# A helical minibinder against a Venturia thioredoxin domain-containing protein

The starting design is an 81-residue minibinder, two helices joined by a loop, set against a thioredoxin domain-containing protein from Venturia. Every structure and outcome here is computed, so a prediction rather than an assay decides how each design fares.

Target, possibly one domain of the full protein: MSLPVSTDSPTDLIAFLEAEPHPKYLVVYASPRPADGLSWCGDCRRAEPLISEKLVGEREGRVRVVLAGDEGEWRSPTNPYRKSPFLITALPTIIKVTQQQHASENHCCTDGQCSIDEEADGTVWTRLVEEDCFDEGKLEEFLREGKGDGR

Starting design: QSEREAEYEFVLDALDDNEEALRKLKRRYRRLVRKVRNSNASAAAKRRRIRRLRRKYDLQIADIERNIRRLQRQLRKLEAQ

In silico complex, binder last:
């Protein structure tokens, strides 16, 4: 079963990606052609089954899938997915958003210490791009969740 | 030819966007490190916070640098045609 395409605005997508629980994922595909309903991008067509296989299920509530537009819309310099914070350079792209959180810092205040902690513990955005999205080893490594190597 | 010019413009625009994002990221990192150094926290706490900042920003910088390298390769291909 494939992941449904979101109609959220770029602003709403940013809010979703920044909110807990993390990690959050944004998958960006080239839009389907009207004639056959398939993406105009061959790499997107190749990657979609594998991406769906990995993300459907337990992660599904933490995933959004969006369409970057037809070929003309993708080439436009004003395409929002080409701009910060998305900075997508090729299709397909998976953006992974993680957050460094510490359970002991569960308070909120207006002093400089709370402000410093918030800035230090903000989200981290990384990308898996184009042919890497249908390299199963790279995809599995990119999607790996958990604490990593124990720092 | 017109397609090559459009792709060239695409790559240059994307380079500009990513290079600006990289500059902003590095400036923010330096600002945050300075804030930590000037805070009232202990030396040990400052070292821990700077290490967290470094890990977070190093990951993001490396990611944007990969984007830039990809775009630079595309640009070289277009210029070689």
């Amino acid at each position: 079963m494939s992941l449904p395409v979101s109609t959220d605005s770029p602003t709403d997508l940013i809010a979703f990606l920044e909110a807990e629980p993390h990690p959050k994922y944004l998958v960006v595909y080239a839009s389907p052609r009207p004639a056959d309903g398939l993406s105009w991008c061959g790499d997107c067509r190749r990657a979609e089954p594998l991406i769906s296989e990995k993300l459907v299920g337990e992660r599904e509530g933490r995933v959004r899938v969006v369409l970057a537009g037809d070929e003309g819309e993708w080439r436009s310099p004003t395409n929002p997915y080409r701009k910060s914070p998305f900075l997508i350079t090729a299709l397909p792209t998976i953006i992974k958003v993680t957050q460094q959180q510490h359970a002991s810092e569960n308070h909120c205040c207006t002093d400089g210490q709370c402000s410093i902690d918030e800035e230090a513990d903000g989200t981290v955005w990384t990308r898996l791009v184009e042919e890497d999205c249908f390299d199963e080893g790279k995809l599995e490594e990119f999607l790996r969740e958990g604490k990593g190597d124990g720092r | 030819q017109s397609e090559r010019e459009a792709e060239y413009e695409f790559v240059l625009d994307a380079l500009d966007d990513n290079e600006e994002a990289l500059r902003k990221l590095k400036r923010r990192y330096r600002r945050l490190v300075r804030k930590v150094r000037n805070s009232n926290a202990s030396a040990a706490a400052k070292r821990r916070r700077i290490r967290r900042l470094r890990r977070k920003y190093d990951l993001q910088i490396a990611d944007i640098e990969r984007n830039i390298r990809r775009l630079q390769r595309q640009l070289r291909k277009l210029e070689a045609q």

On helix 1, binder F10 rests against target W74, R75 and R82, while D17 and K35 form salt bridges to target K83 and E119. Along helix 2, R52 pairs with target E105, K56 meets target Q100, Q60 lies on target V124, and D63 engages target T126 and R127. Farther on, N67 and L71 meet target T89, and R70 lies against target V129. Throughout, residues belong to the binder unless marked as the target's.

## Step 1: R49K, D63S

Together, R49K and D63S likely favor complex formation, and both are carried forward. S63 gives up the aspartate's salt bridge but hydrogen-bonds to target R127, backbone included, and stays against target T126. K49 only grazes target N106. Elsewhere, I64 gains target L87 and R70 pairs with target D132. The smaller serine may let helix 2 settle closer, though neither edit is isolated.

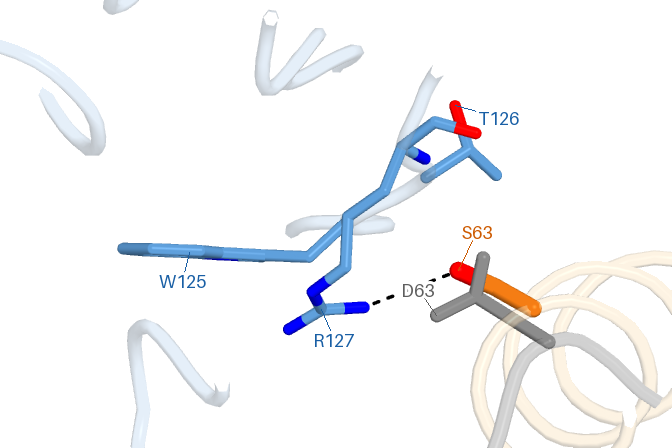
D63S beside target W125, T126 and R127, with the old side chain gray, the new one orange and target residues blue. In every panel, a dashed line is a polar contact in that particular model; the text follows the consensus of the predictions, so the two can differ.

## Step 2: A21S, R28I, L32K

Here is the call for A21S, R28I and L32K: predicted binding is sharply down. Serine loosens the contact A21 makes with target L87, isoleucine cannot keep R28's salt bridge to target D121, and K32 merely brushes target A120. K35 also loses its pairing with target D117. The running best stands.

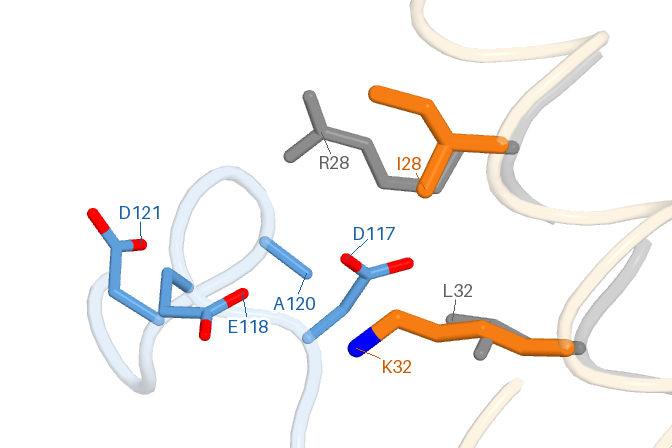
L32K and R28I near target D117, E118, A120 and D121.

## Step 3: D17E, A41L, R52W

D17E, A41L and R52W are predicted to render the binder more potent at binding the target, and all three join the running best. Where R52 only skims the surface, tryptophan lies against target Q100, H102 and A120 and hydrogen-bonds to the backbone of target Q101. L41 brings the loop onto target Q113, while E17 still touches target K83 without the salt bridge. R28 and R31 also engage target E119. Added buried surface plausibly explains the shared gain.

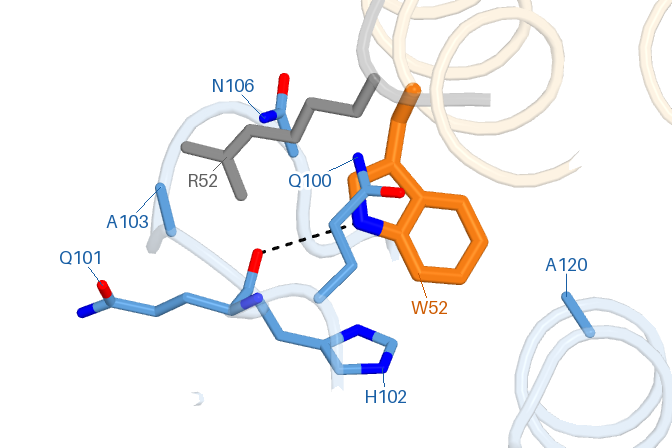
R52W among target Q100, Q101, H102 and A120.

## Step 4: R28K, Q72E

Consider R28K with Q72E. Relative to the running best, predicted affinity is neither raised nor lowered, and neither is kept. Lysine preserves the hydrogen bond to the backbone of target E119, and position 72 has no steady contact either way. F10's backbone bond to target R82 goes without evident cost.

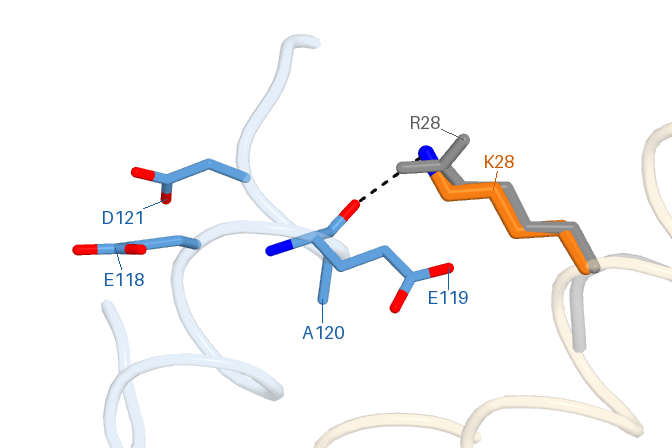
R28K beside target E119 and A120.

## Step 5: L59Q, Q60M

L59Q and Q60M likely leave complex formation unaffected, and are not retained. Both positions stay against target V124, and Q59 adds a hydrogen bond to target Q100. That bond may only repay the cost of taking the amide out of water.

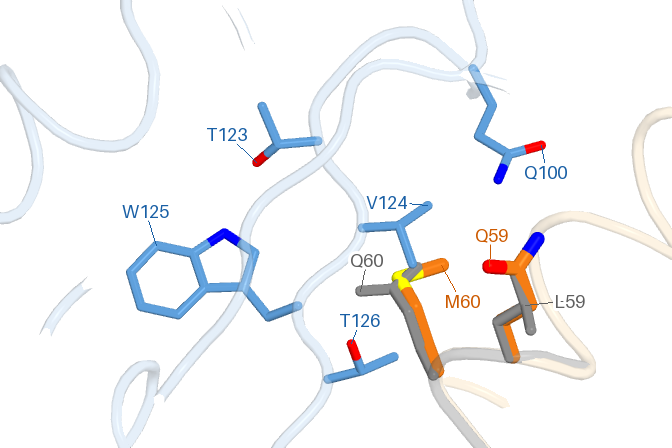
L59Q and Q60M near target Q100 and V124.

## Step 6: R55E, K56M, Q60M

For R55E, K56M and Q60M, computed binding is far down. M56 touches target Q100 but loses the lysine's hydrogen bonds to the backbone of target A120 and G122, along with its contact with target V124. E55 makes no steady contact. Since Q60M is tolerated in step 5, suspicion falls on the other two, which strip positive charge near an acidic stretch of the target.

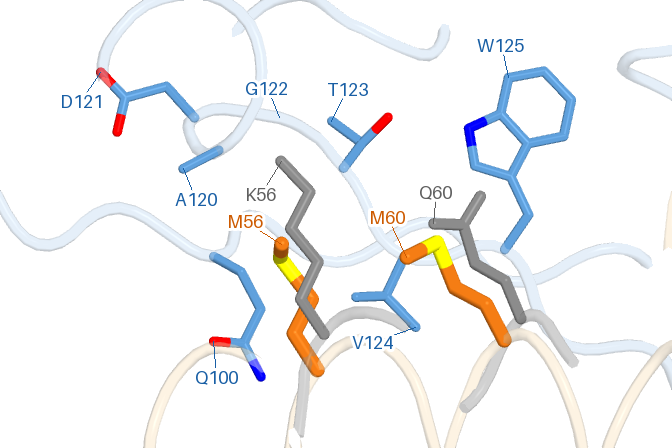
K56M and Q60M with target Q100, A120, G122 and V124.

## Step 7: F10Y, R70Y

F10Y and R70Y render the binder much less potent in predicted binding. Y10 hydrogen-bonds to target R82 but leaves target W74 and R75. Y70 moves to target T89 and A90, abandoning the arginine's salt bridges to target E130, E131 and D132. Either the added hydroxyl at 10 or the missing charge at 70 could be responsible.

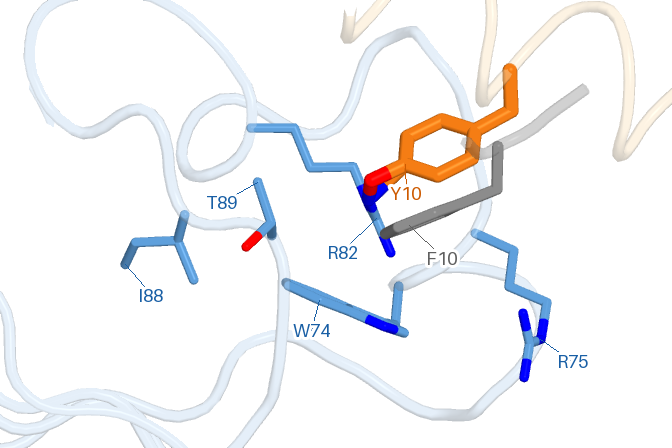
F10Y near target W74, R75 and R82.

## Step 8: A14L, Q60M

Take A14L with Q60M: modelled affinity is about level with the running best, which stays. Leucine reaches target R82 and T89, where alanine hardly makes contact, and M60 remains on target V124. F10's backbone bond and E17's contact with target K83 disappear, perhaps cancelling the gain.

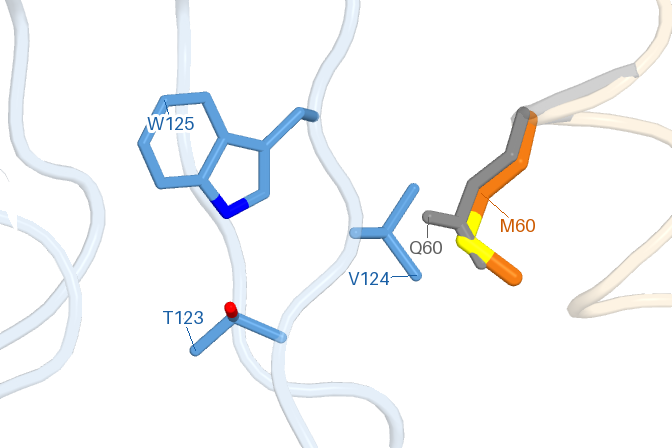
Q60M beside target T123, V124 and W125.

## Step 9: W52F, Q60M, Q72E

W52F, Q60M and Q72E are expected to leave complex formation much as it is, and none is adopted. Phenylalanine covers the tryptophan's patch without the hydrogen bond to target Q101, while contacts at 60 and 72 are unchanged. This suggests that an aromatic face matters more at 52 than that bond does.

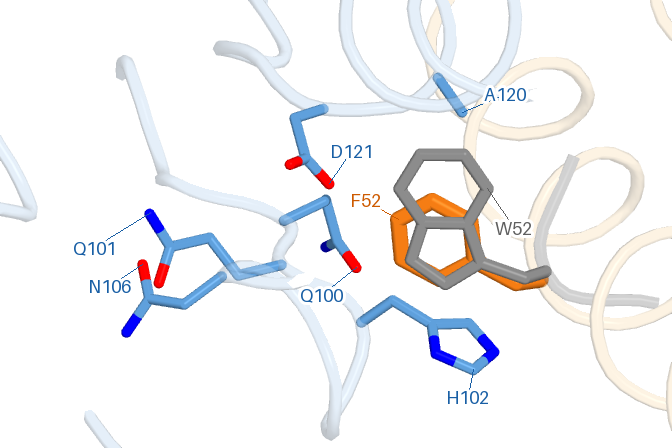
W52F among target Q100, Q101, H102 and A120.

## Step 10: R48H, Q60W, R70K

The call for R48H, Q60W and R70K is that predicted binding falls steeply. K70 keeps target V129 and E130 but loses target E131 and D132, presumably because an amine spans less than a guanidinium group. W60 adds target W125, and H48 grazes target A103. Helix 1 also loses contact with target I116, so the damage may have several sources.

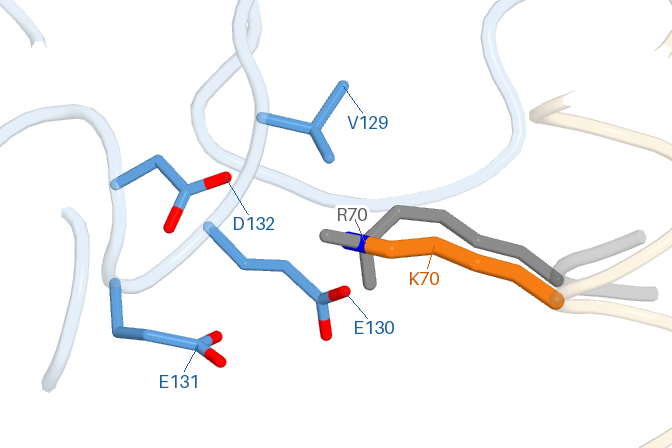
R70K with target V129, E130, E131 and D132.

## Step 11: A21G, R28K, N67Q

A21G, R28K and N67Q make for a less potent binder in the prediction. Q67 reproduces the asparagine's contacts with target L87 and T89, and K28 behaves as in step 4. Glycine removes the methyl resting on target L87 and generally destabilizes helices, making it a plausible cause, although R70 also slips off target V129.

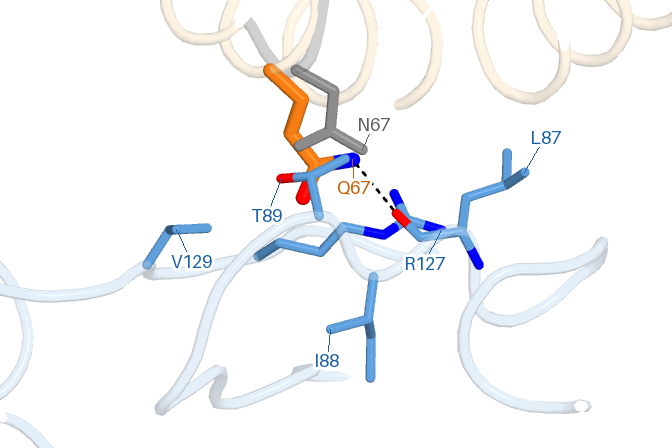
N67Q near target L87, T89 and V129.

## Step 12: E3L, S63A

Consider E3L with S63A: predicted affinity is greatly lowered. Position 3 gives up only a glancing contact with target R75. A63 loses the serine's hydrogen bonding to target R127 and its contact with target T126. Small size alone therefore seems insufficient at 63, and the hydroxyl probably matters.

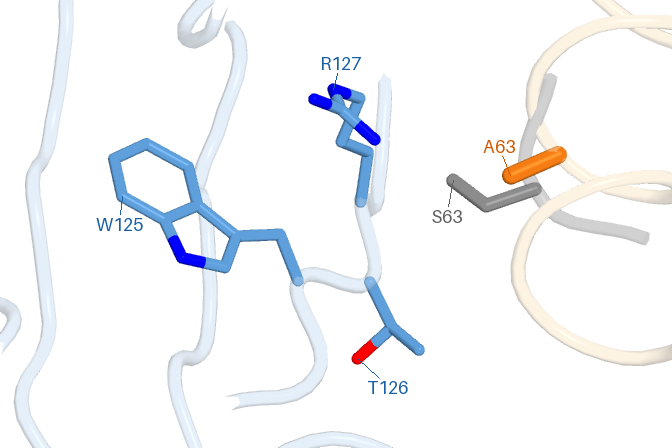
S63A beside target W125, T126 and R127.

## Step 13: N67D, R70K

N67D and R70K likely disfavor complex formation, and strongly. Aspartate lacks the asparagine's amide donor, and the hydrogen bond to the backbone of target L87 goes. K70 pairs only with target E130, and S63 loses some hydrogen bonding to target R127. Both edits may contribute.

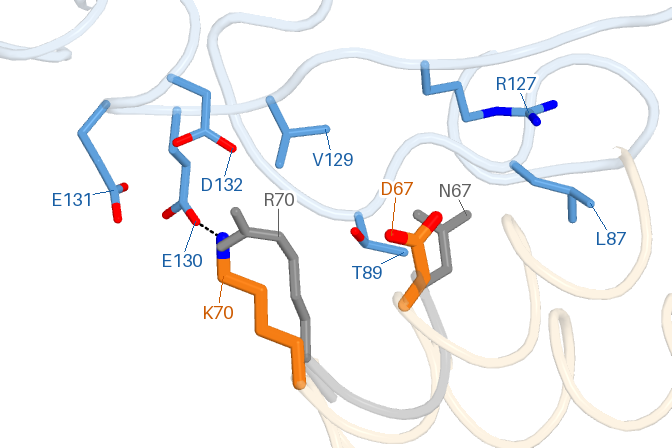
R70K and N67D near target L87, T89, R127 and E130.

## Step 14: A21L, S39E

With A21L and S39E, predicted binding is far down. The variant cannot be placed reliably on the target, so no contacts explain the result. Because A21 sits against target L87 and S39 has no steady partner, crowding by leucine is a reasonable guess.

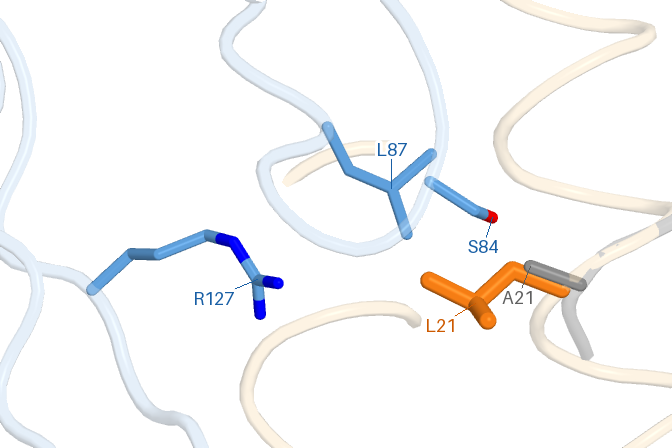
A21L, with the variant laid onto the earlier design's pose, near target S84, L87 and R127.

## Step 15: R31E, V36A, R48L

R31E, V36A and R48L are predicted to render the binder far less potent. E31 replaces a salt-bridge partner of target E119 with a like charge, and A36 no longer reaches target I116, which K35 also leaves. Position 48 stays out of contact, so the helix 1 edits are the likelier causes.

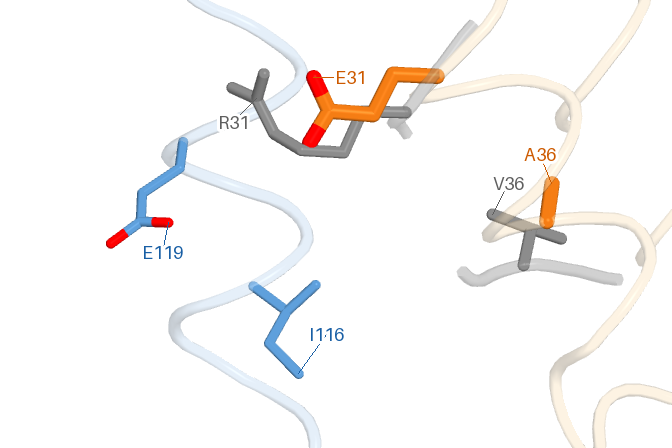
R31E and V36A with target I116 and E119.

## Step 16: E3Q, E17L, R70K

Take E3Q, E17L and R70K: computed affinity drops far below the running best. Q3 remains marginal, and L17 trades target K83 for target R82. Once again K70 holds only target E130, and as in step 13, N18 leaves target L87 and L41 leaves target Q113. The recurrence implicates R70K without isolating it.

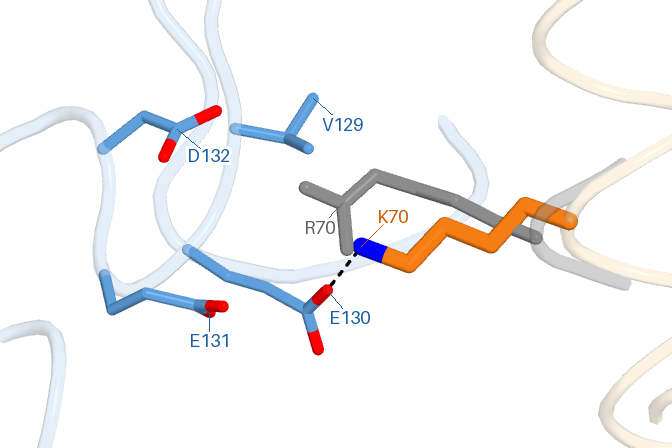
R70K beside target V129, E130, E131 and D132.

## Step 17: A14V, R28Q, L59F

A14V, R28Q and L59F are expected to weigh heavily against complex formation. The pose shifts: V14 lands on target L87 and T89, Q28 loses target E119, and F59 leaves target V124. F10 comes off target W74 and R75, and a new salt bridge from E7 to target R82 evidently does not compensate. Which edit drives the movement is unclear.

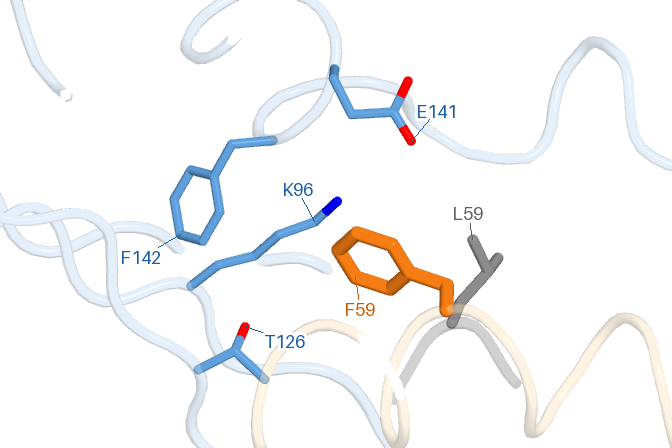
L59F, with the old binder laid onto the new pose, near target K96, T126, E141 and F142.

## Step 18: N18L, R70L

Here is the call for N18L and R70L: modelled binding is sharply down. Position 18 moves from target L87 to target T89, and L70 can form no salt bridges. R66 picks up target D132, but L59, S63 and I64 all lose contacts. A hydrocarbon side chain seems poorly suited to this acidic patch.

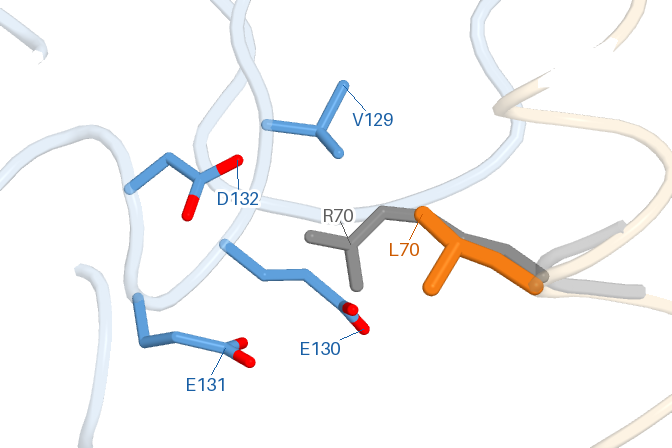
R70L near target V129, E130, E131 and D132.

## Step 19: D13W, A21S, Q60H

D13W, A21S and Q60H leave the binder much less potent in predicted binding. W13 spreads over target P77, R82 and K83, and H60 adds target W125. However, S21 again loosens from target L87, F10 loses target W74, and V36 loses target I116. The new contacts may come at the expense of better ones.

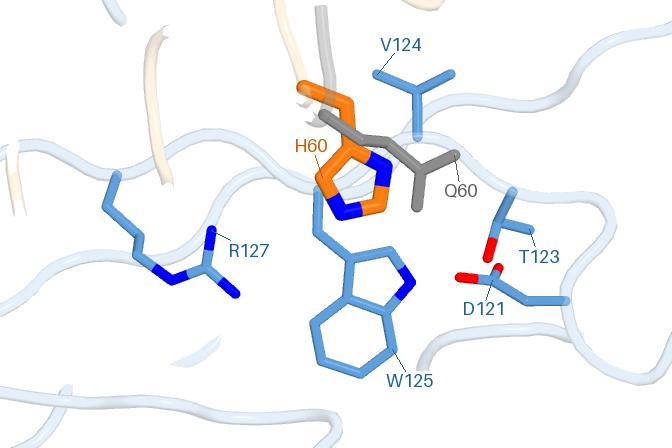
Q60H near target T123, V124 and W125.

## The best design

The overall best comes from step 3. It carries D17E, A41L, R49K, R52W and D63S, and is predicted to bind far better than the start, with a confidently modelled interface.

Final design: QSEREAEYEFVLDALDENEEALRKLKRRYRRLVRKVRNSNLSAAAKRRKIRWLRRKYDLQIASIERNIRRLQRQLRKLEAQ

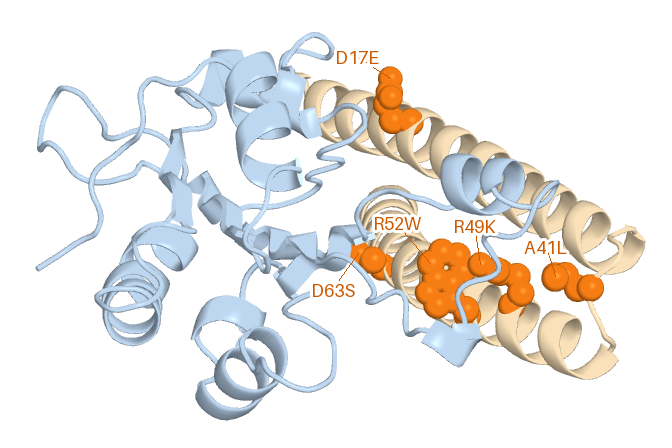
The final complex, target pale blue and binder pale orange, with side chains that differ from the start as orange spheres.

## What this target wants

Because edits always come in groups, preferences at single positions are inferences. On helix 2, the predictions favor an aromatic ring at 52 against target Q100, H102 and A120, and hydrogen-bond donors facing the target's backbone: lysine at 56, serine at 63 and asparagine at 67. They favor arginine at 70 for target E130, E131 and D132; every variant replacing it fares far worse, even with lysine. Positions 59 and 60 cover target V124 and tolerate flexible glutamine and methionine, whereas variants with rings there do poorly.

On helix 1, the predictions favor phenylalanine at 10 against target W74, R75 and R82, alanine at 21 against target L87, positive side chains at 28, 31 and 35 around target E119, and valine at 36 on target I116. Leucine at 41 extends the interface into the loop.

They disfavor removing positive charge opposite the acidic patches, changing the size or polarity of A21, and adding bulk that dislodges existing contacts.